# Reading a nanobody's interface with Glutaredoxin-1

The surface this nanobody covers on Glutaredoxin-1 is formed mainly by helices near the end of the target's chain and an adjoining strand, with loops at the rim. The binder reaches it with all three CDR loops and a little of its framework.

Target sequence: MTITIYGRDNCSYCKRAVELAKQLKGHGYGDYEYIDITSAGINKETLSNLVGKPVDTIPQIFIHGEHIGGYTEFAALVSTL

Starting nanobody: QVQLVESGGGSVQAGGSLRLSCAASGSTYRIFAFGWFRQAPGKEREGVAALLTKSGYTYYANSVKGRFTVSLDNAKNTVYLQMNSLKPEDTALYYCAAVARRDYSDNPDDLGIYWGQGTQVTVSA

Predicted starting complex, target first:
Amino acid sequence: MTITIYGRDNCSYCKRAVELAKQLKGHGYGDYEYIDITSAGINKETLSNLVGKPVDTIPQIFIHGEHIGGYTEFAALVSTL
Amino acid sequence: QVQLVESGGGSVQAGGSLRLSCAASGSTYRIFAFGWFRQAPGKEREGVAALLTKSGYTYYANSVKGRFTVSLDNAKNTVYLQMNSLKPEDTALYYCAAVARRDYSDNPDDLGIYWGQGTQVTVSA
Repeated sequence: MTITIYGRDNCSYCKRAVELAKQLKGHGYGDYEYIDITSAGINKETLSNLVGKPVDTIPQIFIHGEHIGGYTEFAALVSTL
Repeated sequence: QVQLVESGGGSVQAGGSLRLSCAASGSTYRIFAFGWFRQAPGKEREGVAALLTKSGYTYYANSVKGRFTVSLDNAKNTVYLQMNSLKPEDTALYYCAAVARRDYSDNPDDLGIYWGQGTQVTVSA
């Protein structure tokens, strides 16, 4: 499982998503990568283009390059693993 | 509340196929994910497959990739597990689970997990 999290500092759901990804890594599900959208110069329009639809929130999570949603969808997936 | 009823379990020879069903009822619009789990005697329950309802994203445990397929019929609120090329090591009690926002919560992140009673799958050599 290859997990990519788009988020920023000072974002509680982004931090919670990273903690879930660390939990998955510790259980052998694979690595994650965190992309700070501020540092990467990714604004709302660019992020929506990456997702392929309008998005207004962070974090945005991809697994194997497929968009799964935000924190709630990721937390729901983790609950099923 | 969400209620889940599994069906489709049974006995089959190795190499055979079975299709499990899990019918969800109650507050089904609150469901974000379905999961299939299994528990063999003397072992811990393990996740087998998952489906996110909004994106359609599916996950499979390595031991079942390429053999099992999870799918959802939204109109019937029923999730399926198609199990092909079954092996004796797939013998287990299979559980459906749903991850949903709790009925009594105003917090959209307040998720609970709801379990079915399980359906037995037995694969003989």

Residues are numbered sequentially along each chain, not by an antibody scheme. All structures and binding changes here are computational predictions rather than experimental observations. Each round makes a substitution in the best design so far and is judged against it.

## Round 1: L52Y

Q: The binder's Leu52, in CDR2, rests against target Ile68 and Leu77. What does tyrosine do here?

A: Predicted binding is greatly reduced, and the model cannot place the binder reliably. The ring is probably too bulky for this spot between strand and helix.

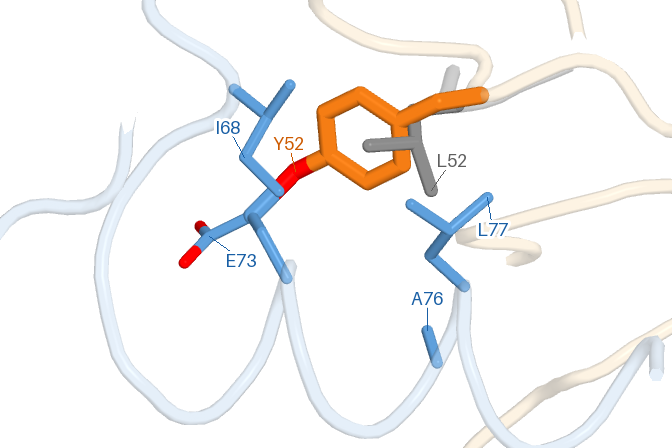
L52Y is laid out near target Ile68 and Leu77, with the old side chain gray, the new one orange and target residues blue. The close-ups each come from a single predicted structure, whose polar contacts are dashed; the discussion ignores those that don't recur across predictions.

## Round 2: L111T

Q: In CDR3, Leu111 lies on the target's helical Thr72, Ala75 and Ala76. How does threonine fare?

A: Predicted binding is sharply reduced. Thr111 keeps no lasting contact, binder Val99 leaves target Ser79, and binder Asp109 loses its contact and hydrogen bond with target Tyr13. Threonine is likely too short and polar to cover the alanines.

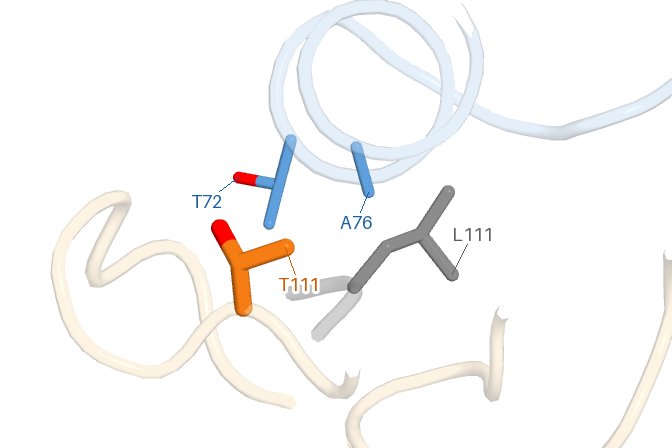
L111T is shown with target Thr72 and Ala76, the old binder overlaid on the new pose.

## Round 3: L111W

Q: What if tryptophan replaces Leu111 over target Thr72, Ala75 and Ala76?

A: The result is a large reduction in predicted binding, with no dependable binding geometry. Tryptophan is hydrophobic, but its double ring may not fit against the helix.

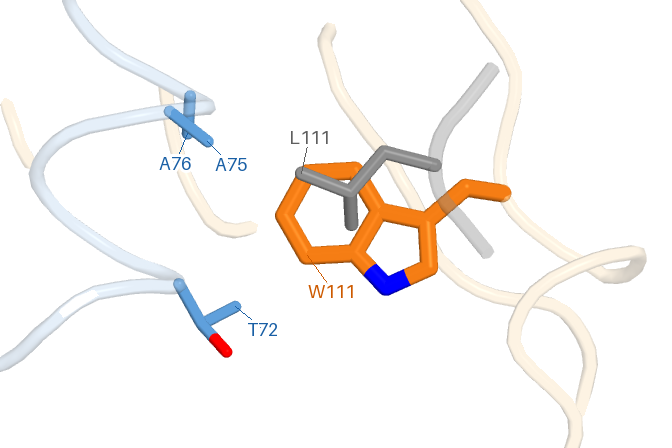
L111W is overlaid on the earlier pose beside target Thr72, Ala75 and Ala76.

## Round 4: L52Q

Q: Can glutamine stand in for Leu52 against target Ile68 and Leu77?

A: Predicted binding is much reduced, and the binder's placement becomes uncertain. Burying a polar amide against these hydrocarbon side chains is probably costly.

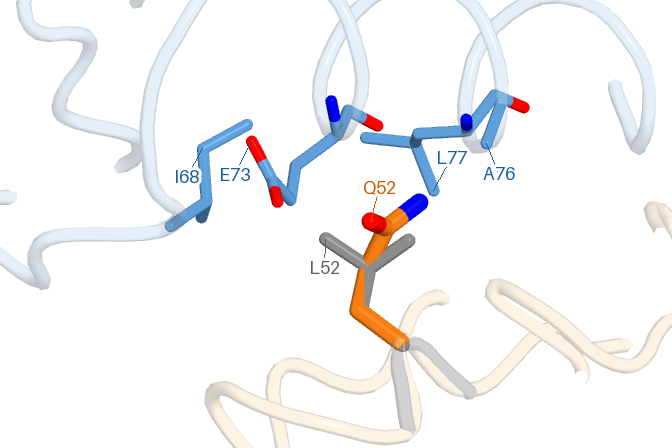
L52Q is overlaid on the earlier pose near target Ile68 and Leu77.

## Round 5: F32P

Q: Phe32, in CDR1, touches target Thr72. What follows from a proline?

A: Predicted binding is reduced. Pro32 still meets Thr72, so the cause may be its smaller surface or its constraint on the loop's backbone.

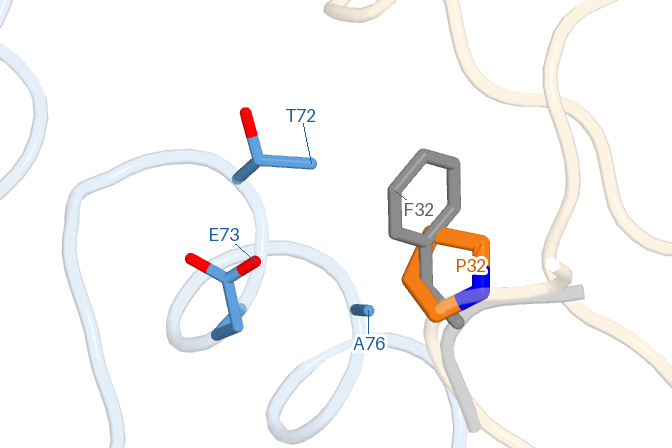
F32P appears with target Thr72, Glu73 and Ala76.

## Round 6: Y57F

Q: Tyr57, in CDR2, covers target Ile63, Glu66, Ile68 and Leu77. What happens without its hydroxyl?

A: Predicted binding is improved, and Y57F is carried forward. Phe57 keeps the same partners, while at target Tyr13 a contact from binder Pro108 replaces Asp109's contact and hydrogen bond. The mostly nonpolar patch seems not to need the hydroxyl, though the source of the gain is unclear.

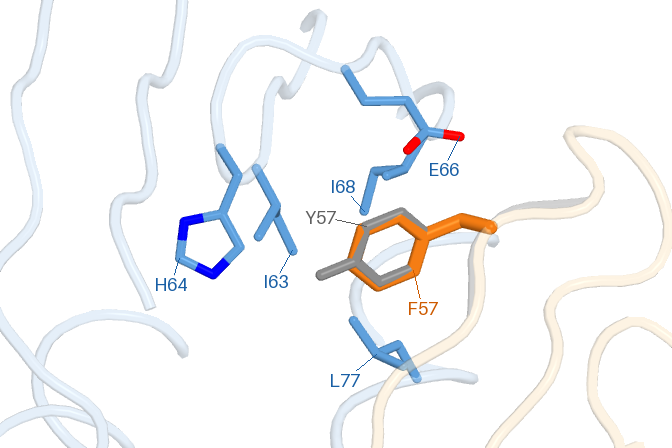
Y57F is shown among target Ile63, Glu66, Ile68 and Leu77.

## Round 7: F57L

Q: Phe57 now spans target Ile63, Glu66, Ile68 and Leu77. How does leucine compare?

A: Leucine leaves predicted binding greatly reduced. It reaches only Glu66 and Ile68. Binder Ser55 loses target Ile68, binder Tyr59 trades target Tyr29 and Leu81 for Leu77, and binder Asp109 regains target Tyr13. Hydrophobicity without a broad ring appears insufficient.

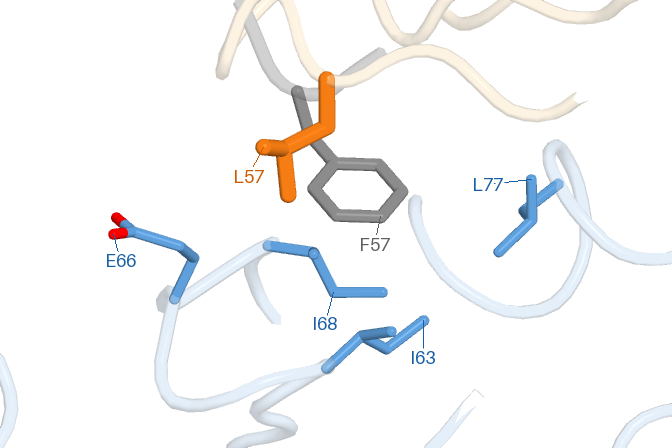
F57L appears with target Ile63, Glu66, Ile68 and Leu77.

## Round 8: T28G

Q: Thr28, in CDR1, has no consistent contact with the target. What does glycine do?

A: Predicted binding is improved, so T28G joins Y57F in the best design so far. Gly28 makes no stable contact either. Contacts cannot explain the gain, though extra backbone freedom might help the loop settle.

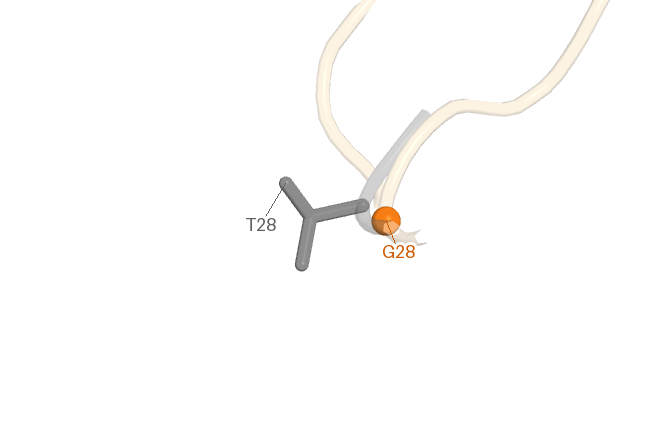
T28G is shown with no target residue near enough to draw.

## Round 9: F57Y

Q: With Gly28 in place, what if Phe57, on target Ile63, Glu66, Ile68 and Leu77, reverts to tyrosine?

A: Predicted binding is essentially unchanged, and Phe57 stays. Tyrosine touches the same residues. Together with round 6, this suggests that the ring matters most and that phenylalanine's advantage is not consistent.

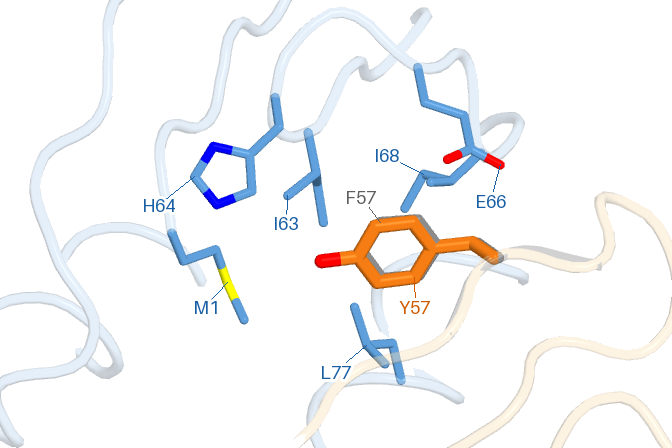
F57Y is shown among target Ile63, Glu66, Ile68 and Leu77.

## Round 10: Y59S

Q: Tyr59, in CDR2, sits against target Met1, Tyr29 and Leu81. How does serine perform?

A: Serine gives reduced predicted binding. It only grazes Met1 and Leu81 and misses Tyr29, probably lacking the reach to cover these loop residues.

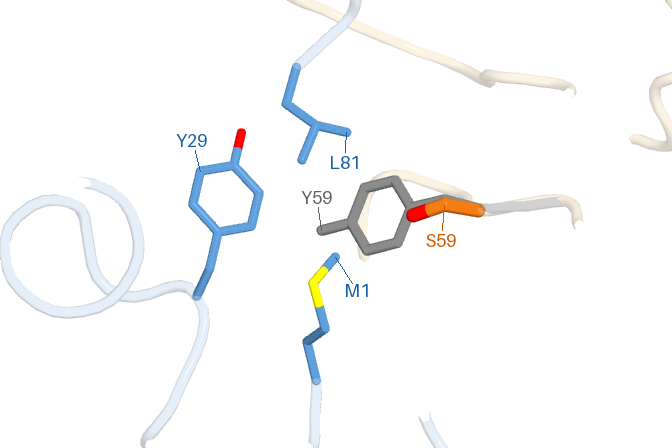
Y59S appears with target Met1, Tyr29 and Leu81.

## Round 11: L111R

Q: Leu111 now rests on target Thr72 and Ala76. What does arginine bring?

A: Predicted binding is reduced. Arg111 merely brushes target Tyr71, Ala75 and Ser79. A long, charged side chain seems a poor substitute for compact nonpolar packing.

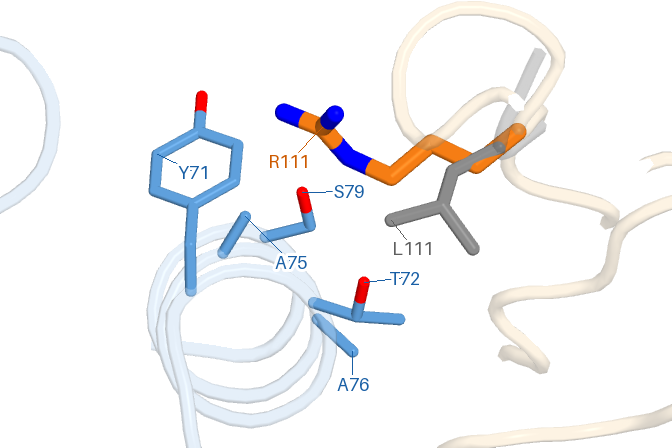
L111R is shown with target Tyr71, Thr72, Ala75, Ala76 and Ser79.

## Round 12: F57G

Q: What if Phe57, over target Ile63, Glu66, Ile68 and Leu77, becomes glycine?

A: A steep reduction in predicted binding follows, and Gly57 holds no lasting contact. Binder Tyr59 shifts from target Met1 and Tyr29 to Ile63 and Leu77, binder Ser55 loses target Ile68, and binder Lys54 meets target Glu73. The contacts seem to rearrange around the gap without making up for the ring.

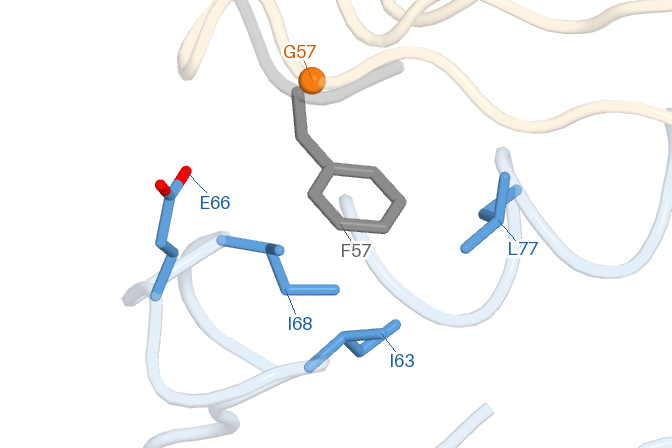
F57G appears with target Ile63, Glu66, Ile68 and Leu77.

## Round 13: I113S

Q: Ile113, in CDR3, skims target Ser79. What is the effect of serine?

A: Predicted binding is about unchanged, and Ile113 stays. Ser113 makes the same faint contact, suggesting that this edge position contributes little.

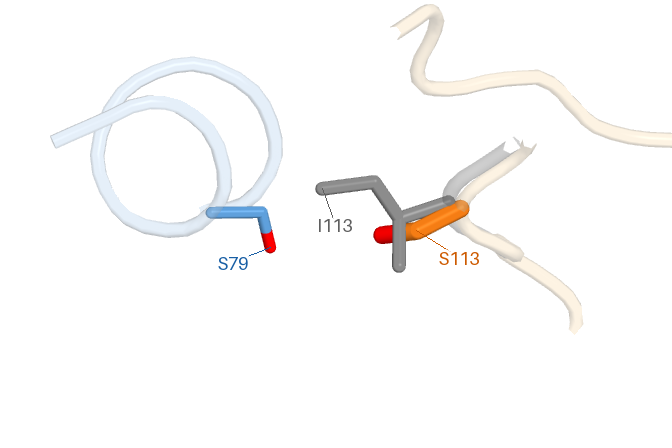
I113S is shown beside target Ser79.

## Round 14: L52K

Q: Leu52 now touches target Glu73 as well as Ile68 and Leu77. How does lysine do?

A: Predicted binding is heavily reduced, and no trustworthy pose emerges. Any attraction to Glu73 is probably outweighed by putting a charge against Ile68 and Leu77.

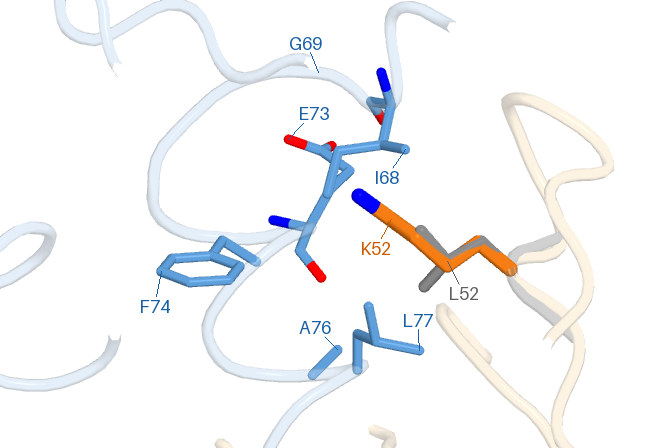
L52K is overlaid on the earlier pose near target Ile68, Glu73 and Leu77.

## Round 15: F57T

Q: Can threonine take over from Phe57 on target Ile63, Glu66, Ile68 and Leu77?

A: With threonine, predicted binding is greatly reduced and the binder's position is unresolved. This short, polar side chain likely leaves the patch uncovered.

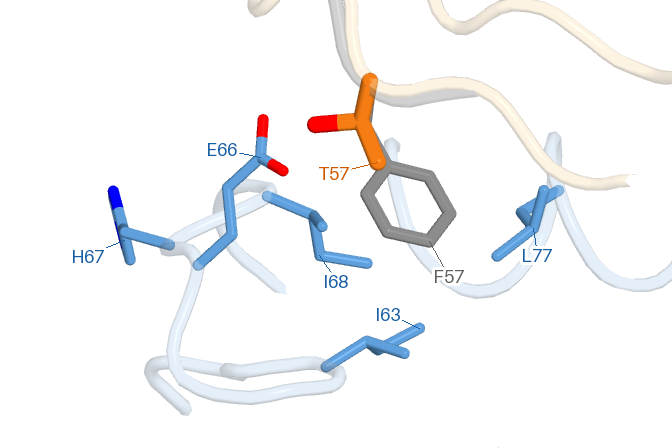
F57T is overlaid on the earlier pose near target Ile63, Glu66, Ile68 and Leu77.

## Round 16: F57K

Q: Phe57 meets acidic Glu66 alongside Ile63, Ile68 and Leu77 on the target. What about lysine?

A: Predicted binding is strongly reduced, and the model finds no convincing arrangement. Lysine could in principle pair with Glu66, but presumably cannot replace a flat, nonpolar face.

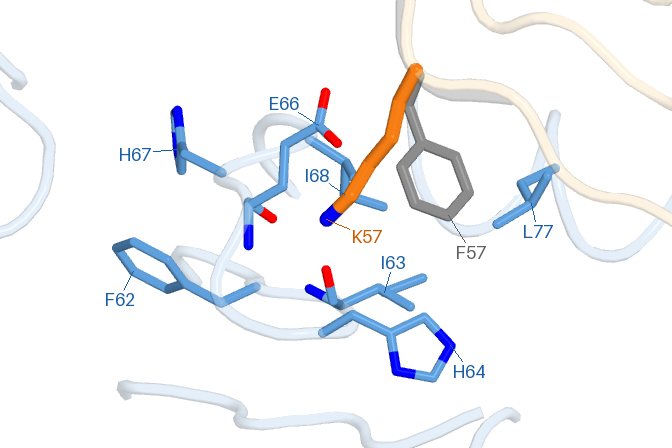
F57K is overlaid on the earlier pose near target Ile63, Glu66, Ile68 and Leu77.

## Round 17: F34Y

Q: Phe34, in CDR1, lightly contacts target Thr80. What does an added hydroxyl do?

A: It leaves predicted binding nearly unchanged, and Phe34 is retained. Tyr34 is just as marginal against Thr80, so the hydroxyl seems to add nothing.

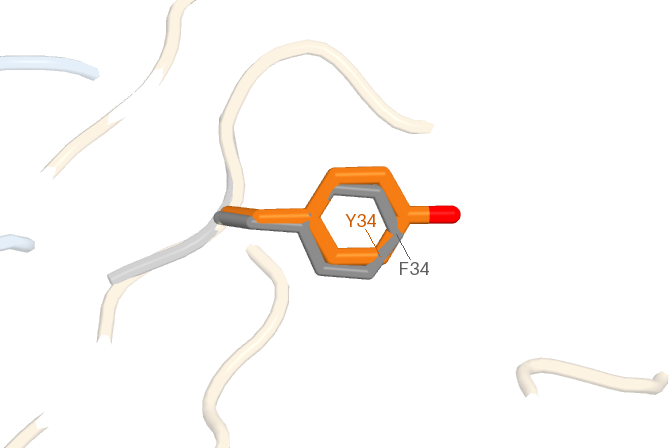
F34Y is shown with no target residue close enough to include.

## Round 18: G56M

Q: Gly56, in CDR2, grazes target Glu66. How does methionine fare?

A: Predicted binding is effectively unchanged, and Gly56 remains. Met56 finds no regular partner and may simply point away from the target.

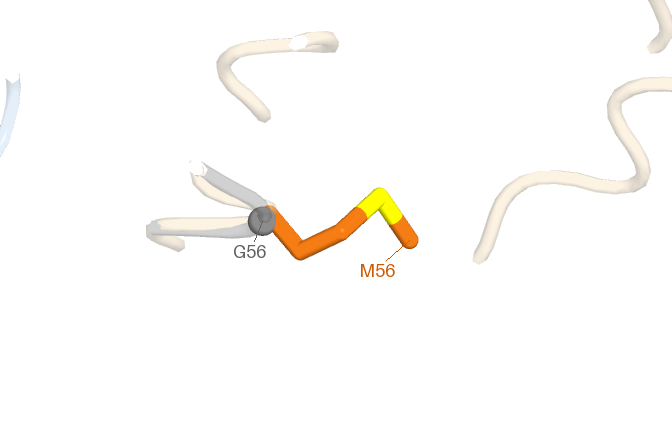
G56M is shown without target residues, as none is near enough.

## Round 19: F32Y

Q: What happens when Phe32, against target Thr72, becomes tyrosine?

A: Predicted binding is much the same, so Phe32 is kept. Tyr32 preserves the Thr72 contact and, unlike proline, the aromatic ring, which may explain the tolerance.

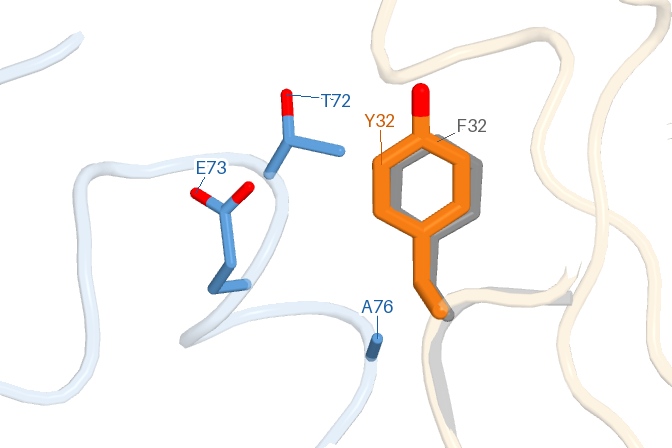
F32Y appears with target Thr72, Glu73 and Ala76.

## The final design

The best design overall is T28G + Y57F, with greatly improved predicted binding over the start and a confidently modelled interface. In it, binder Pro108 lies against target Tyr13 and Tyr71, and binder Asp109 forms a salt bridge with target Arg16.

Final nanobody: QVQLVESGGGSVQAGGSLRLSCAASGSGYRIFAFGWFRQAPGKEREGVAALLTKSGFTYYANSVKGRFTVSLDNAKNTVYLQMNSLKPEDTALYYCAAVARRDYSDNPDDLGIYWGQGTQVTVSA

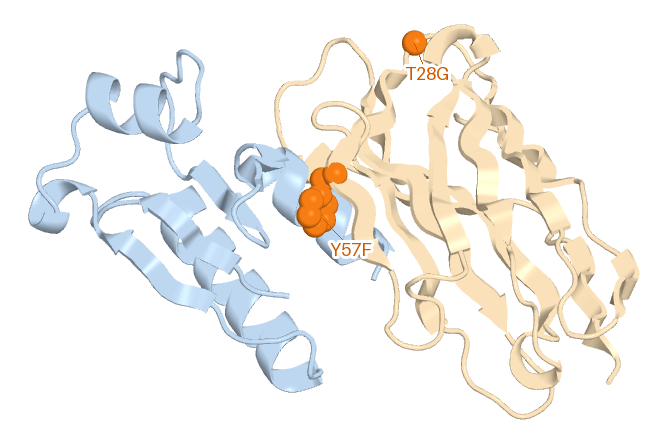
The final complex shows the target in pale blue, the binder in pale orange and the substituted positions as orange spheres.

## What this target wants from a binder

The predictions favor closely fitted, mostly nonpolar contacts. In the binder's CDR2, they call for an aromatic ring at 57, phenylalanine or tyrosine, over target Ile63, Glu66, Ile68 and Leu77. They also favor leucine at 52 against target Ile68 and Leu77, and tyrosine over serine at 59 against target Met1, Tyr29 and Leu81.

Along the target's helix, they favor leucine at binder position 111 on Thr72 and Ala76, and an aromatic residue at 32 on Thr72. Glycine at 28 helps without an evident contact, while 34, 56 and 113 tolerate the substitutions tried.

The predictions argue against bulky rings or polar side chains at 52 and 111, non-aromatic residues at 57, and proline at 32. They also discourage placing lysine at 52 or 57 just because a target glutamate lies nearby.